The target is dihydroneopterin aldolase from Gammaproteobacteria.

Target sequence: MKSQLTIKKLTLSVKLGHSVEERLYPQKVSIRIKLTFNGLLDACMNDDLASTLCYARLARAMQQFCDDRSFKLIEAFAYQLYQFIKTQLSDFLNDKITIFLCVTKNPPLSQLKHASFSIRD

Starting minibinder sequence: GREELQRRLRDASSRIWDEYQAEAERLGLTSDEALEPFYREMYAELRESRDRIRARHAAEEAQ

All structures and effects on binding described here are computed, and none has been tested by experiment.

The first variant combines S13I, W17F and L35Q and scores below the starting sequence, which remains the working design. Before mutation, binder Ser13 and Trp17 in helix 1 rest against target Pro26 and Gln27, respectively, while Leu35 in helix 2 grazes target Leu109 and Ser110. The variant cannot be placed reliably on the target, and the loss cannot be assigned to any one mutation.

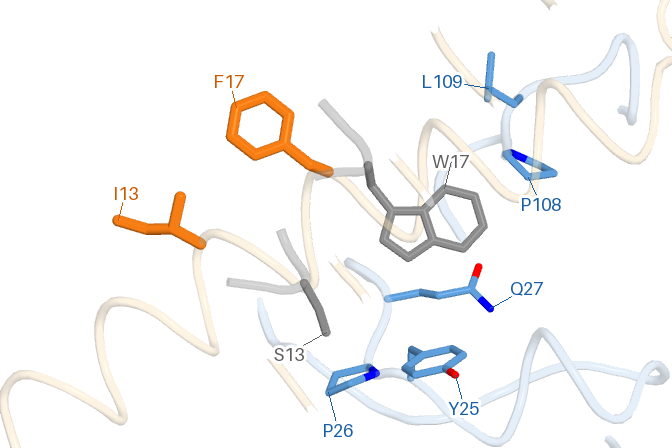
W17F and S13I near target Pro26 and Gln27, with old side chains in gray, new ones in orange and target residues in blue. Only one of the repeated predictions is pictured each time, with dashes for its possible hydrogen bonds; only those that persist from model to model count as bonds in the text.

R50V scores below the working design. Binder Arg50, in helix 2, lies against target Tyr25, and with valine there no dependable binding mode emerges. A short, branched side chain may be unable to cover the tyrosine ring.

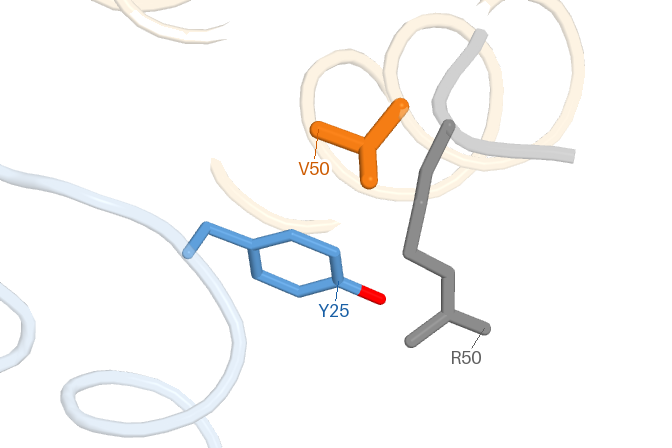
R50V beside target Tyr25.

Together, E3H, A24M and Y39F score below the working design. Binder Glu3 originally hydrogen-bonds to target Gln64, Ala24 brushes target Leu109, and Tyr39 hydrogen-bonds to the target loop at Leu109 and Ser110. Phenylalanine lacks the hydroxyl for such bonds, but the variant's placement is uncertain and either accompanying mutation could be responsible.

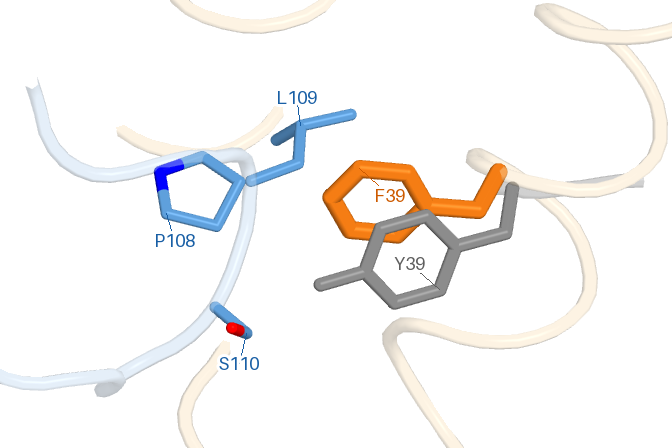
Y39F beside target Pro108, Leu109 and Ser110.

With R50I, the binder scores below the working design. The arginine's contact with target Tyr25 has no clear replacement, since the complex is not modeled convincingly. Isoleucine branches close to the backbone, as valine does, and the two results suggest that hydrophobicity alone is insufficient here.

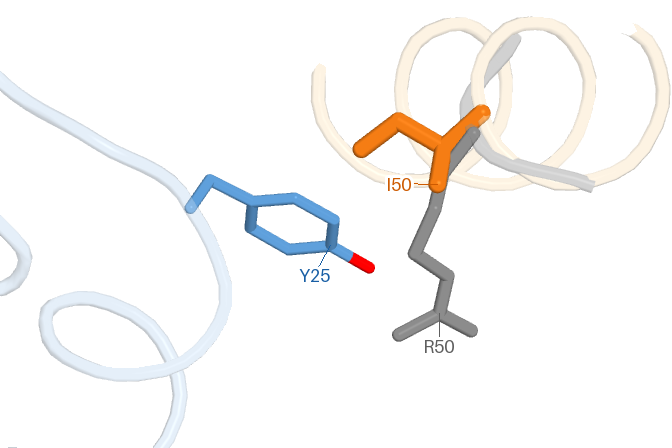
R50I beside target Tyr25.

The Y20I variant scores below the working design. Binder Tyr20, in helix 1, makes only marginal contact with target Leu109, yet the isoleucine variant has no well-defined position on the target. So slight a contact does not explain the loss.

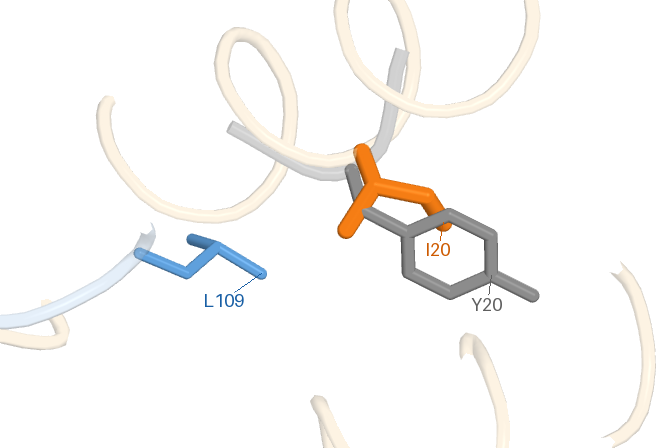
Y20I near target Leu109.

Pairing F38L with R50F gives a variant that scores above the working design and replaces it. Binder Phe50 keeps the arginine's contact with target Tyr25 and extends it to Pro26, while binder Ser13 gains a hydrogen bond to that proline's backbone. A flat ring plausibly fits these two cyclic residues better than valine or isoleucine does. Binder residue 38 has no persistent target contact before or after, although a contribution from it cannot be excluded.

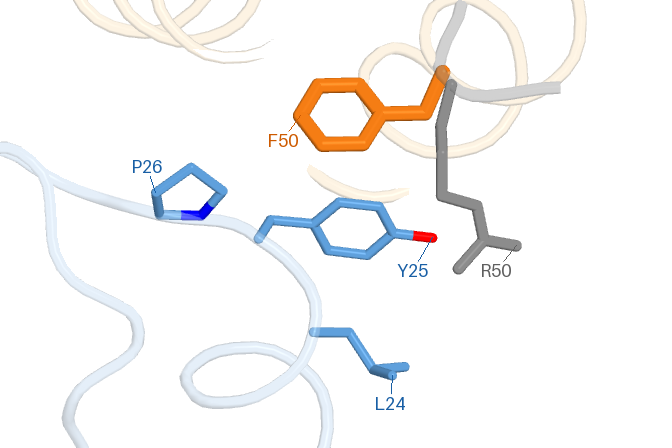
R50F beside target Leu24, Tyr25 and Pro26.

L46W scores far below the new working design. Binder Leu46 sits one helical turn from Phe50 and also presses against target Tyr25. The tryptophan variant yields no reliable complex, perhaps because its bulky indole crowds a site that leucine already fills.

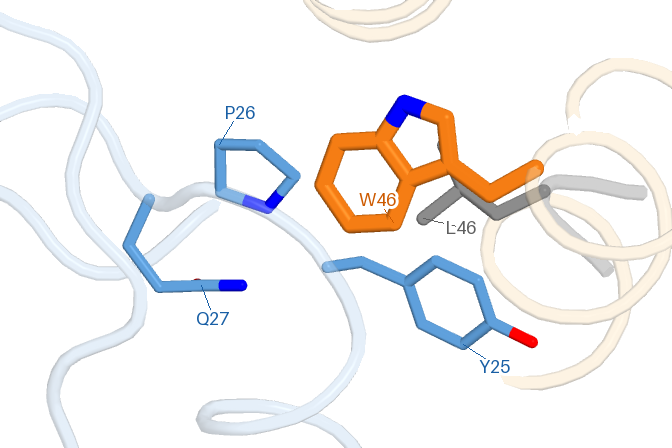
L46W near target Tyr25, Pro26 and Gln27.

D32P scores about level with the working design and is not kept. Binder Asp32, in helix 2, only skims target Leu112, and proline makes no lasting contact. That peripheral interaction appears to matter little in this background.

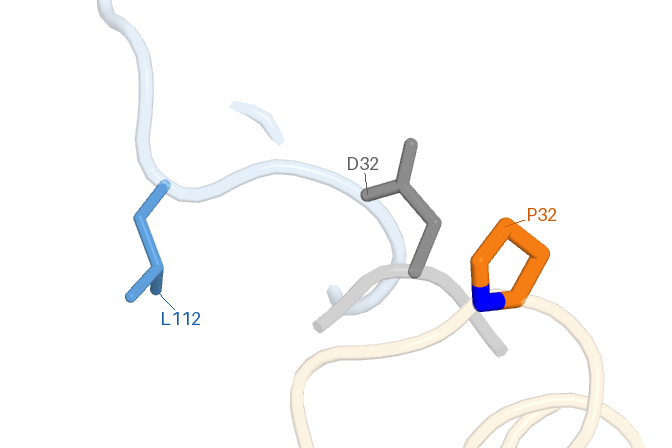
D32P near target Leu112.

A24I scores on a par with the working design, which retains alanine. This helix 1 position trades a faint contact with target Leu109 for one with target Gln111, and binder Gln21 stops packing against Leu109. The larger side chain seems to find no substantial new surface.

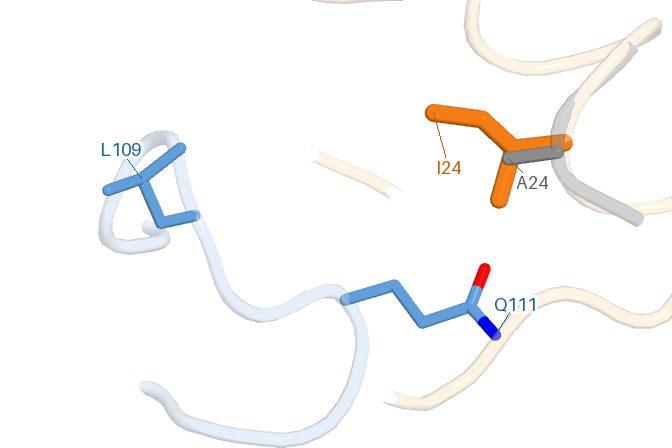
A24I near target Leu109 and Gln111.

The combination of L35Q and R47I scores far below the working design. In that design, binder Leu35 sits against target Leu109 and Ser110, and binder Arg47 lightly touches target Tyr25. A polar glutamine may suit the leucine contact poorly, but the variant has no trustworthy placement and the two effects are not separated.

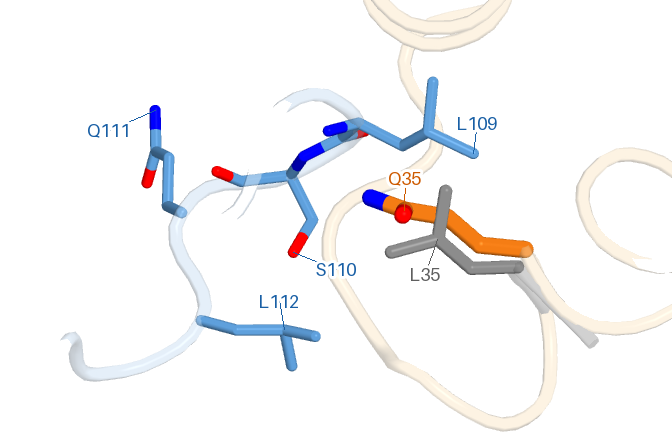
L35Q beside the target loop from Leu109 to Leu112.

R47M alone scores far below the working design. Replacing binder Arg47 is thus enough to leave the binding mode unresolved, which its glancing contact with target Tyr25 does not explain. Its positive charge may matter, possibly by complementing nearby target Glu21 or by stabilizing the binder's own helices.

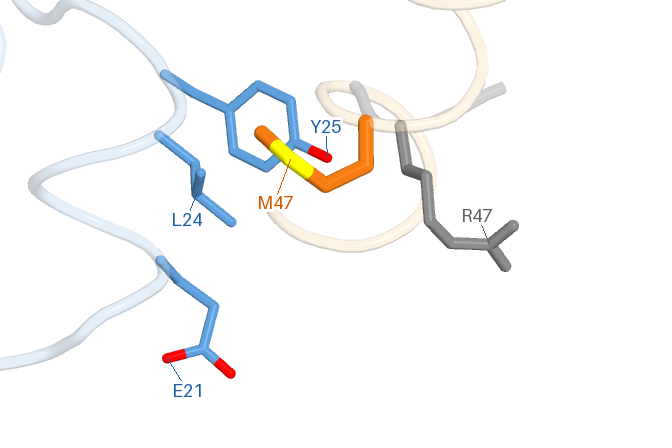
R47M near target Glu21, Leu24 and Tyr25.

Y20L scores about the same as the working design and is set aside. The weak contact of binder residue 20 with target Leu109 disappears, as does the packing of binder Tyr39 against that leucine. Leucine favors helices more than isoleucine does, which might account for the contrast with Y20I, although the two backgrounds differ.

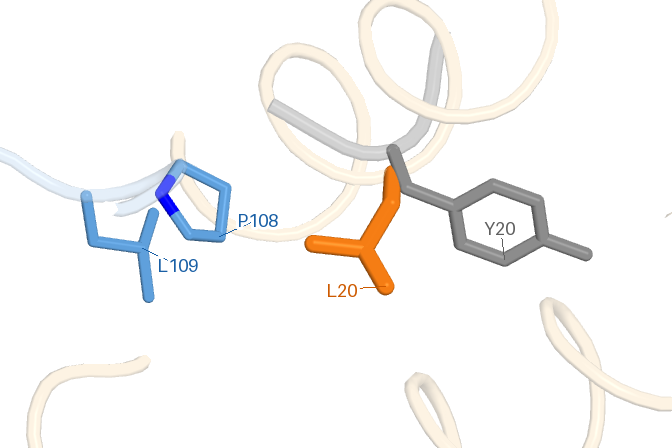
Y20L near target Pro108 and Leu109.

Q6N scores above the working design and is carried forward. Binder Asn6, in helix 1, preserves the glutamine's packing against target Asp67 and adds a hydrogen bond to target Asp68. Shortening the side chain by one methylene appears to position the amide better for this acidic patch.

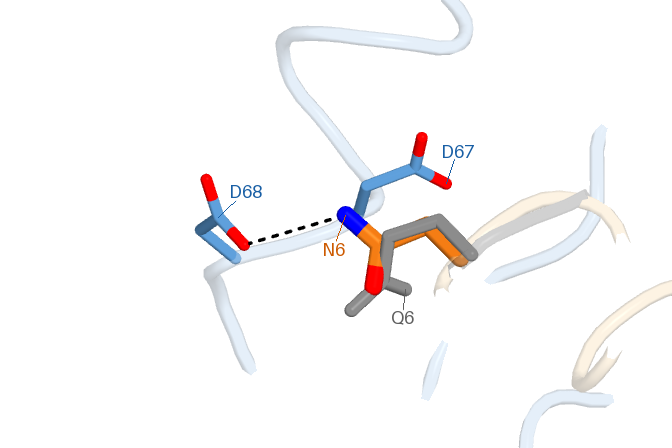
Q6N beside target Asp67 and Asp68.

With W17M, the variant scores far above the working design and takes its place. Binder Trp17 contacts target Gln27 and Pro108, whereas Met17 lies against target Tyr25 and Gln27. Binder Tyr39 now packs against Pro108 and hydrogen-bonds to its backbone, while binder Leu35 loses contact with target Ser110. A slimmer, flexible side chain probably lets the binder settle more comfortably against both target loops.

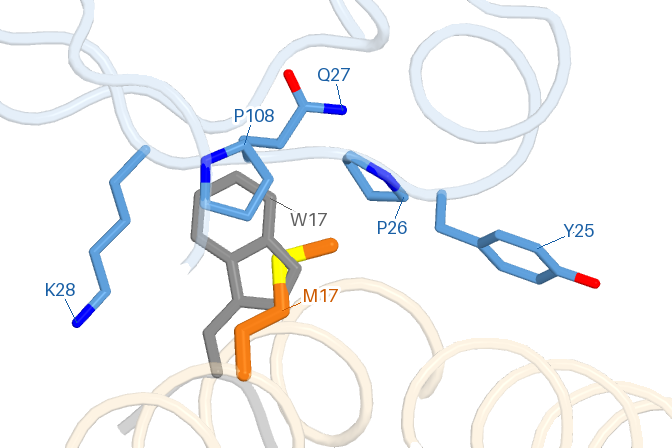
W17M among target Tyr25, Gln27 and Pro108.

A variant carrying E23L, R47K and S49A scores roughly level with the working design and is not adopted. Binder positions 23 and 49 make no consistent target contact in either form, and Lys47 grazes target Tyr25 as arginine does. Elsewhere, contacts with target Pro108 and Leu109 are reshuffled, with both gains and losses. The tolerance of lysine is consistent with a role for positive charge at binder position 47.

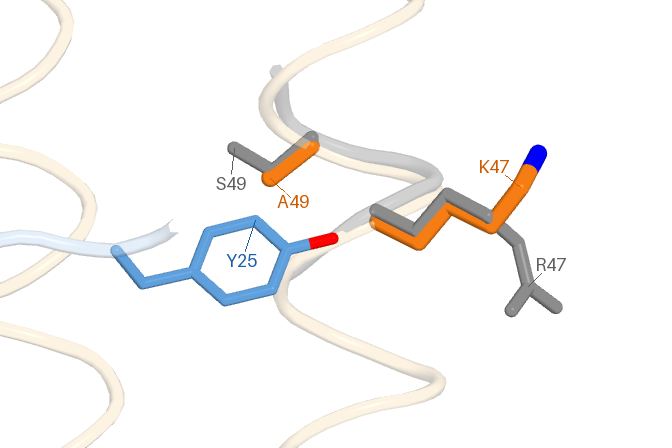
R47K and S49A near target Tyr25.

Introduced together, M17Q, Q21E and Y39K score above the working design, and all three are kept. Binder Gln17 exchanges methionine's packing for a hydrogen bond to the backbone of target Pro26. Binder Glu21 retains the packing and backbone hydrogen bond at target Leu109 but loses the bond to Ser110. Binder Lys39 stays against Leu109 and gives up tyrosine's contacts with target Pro108.

In addition, binder Asp32 gains packing and hydrogen bonds with target Gln111, while binder Ser14 loses a hydrogen bond to target Lys28. The new polar contacts with the loops may outweigh the losses, but no single mutation can be credited.

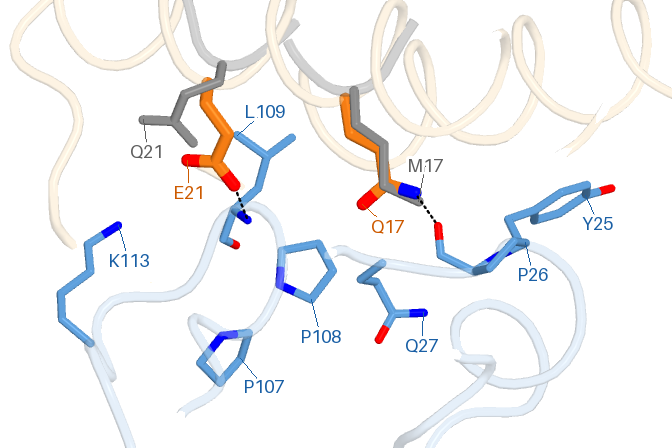
Q21E and M17Q near target Pro26, Gln27, Pro108 and Leu109.

R2G scores about even with the working design, which stays unchanged. Binder Arg2 forms a salt bridge with target Asp68, and glycine offers no contact in its place. An ion pair at the end of a helix may be too exposed or mobile to contribute much.

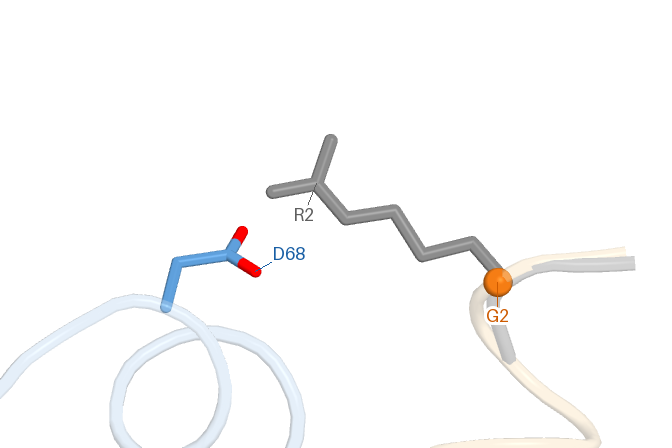
R2G near target Asp68.

The best design overall carries Q6N, W17Q, Q21E, F38L, Y39K and R50F. It scores far above the starting sequence, and its interface is predicted with confidence.

Final sequence: GREELNRRLRDASSRIQDEYEAEAERLGLTSDEALEPLKREMYAELRESFDRIRARHAAEEAQ

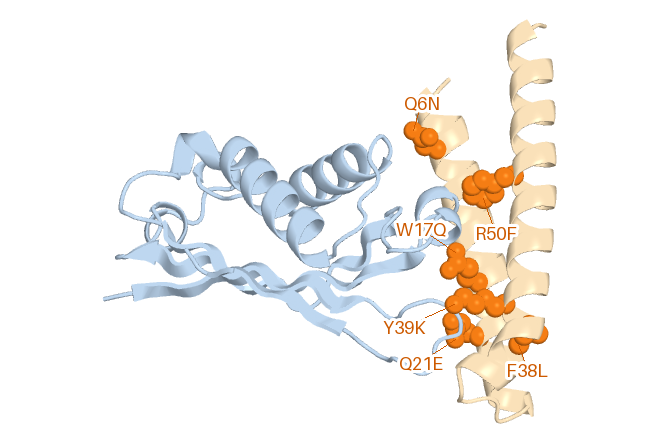
The final complex, with the target in pale blue, the binder in pale orange and side chains that differ from the start as orange spheres.

The predictions favor a binder that covers two target loops with well-fitted side chains. Around target Tyr25 and Pro26, these are binder Tyr43, a moderately sized Leu46 and an aromatic Phe50, with the small binder Ser13 bonding to the loop backbone. Binder position 17 does best with a slender, flexible residue, methionine or glutamine, the latter tested only in combination. On the other loop, target Leu109 is surrounded by the aliphatic portions of binder Leu35, Leu38, Lys39 and Met42, while binder Glu21 and Asp32 supply hydrogen bonds to target Leu109 and Gln111, respectively.

Helix 1 adds polar contacts, with a short amide preferred at binder position 6. Binder Arg10 and Asp18 form salt bridges with target Asp67 and Lys28, although no variant tests them, and the bridge from binder Arg2 appears dispensable. The predictions also favor keeping arginine or lysine at binder position 47 despite its slight contact. They disfavor methionine there, valine or isoleucine at 50, isoleucine at 20, and tryptophan at either 17 or 46.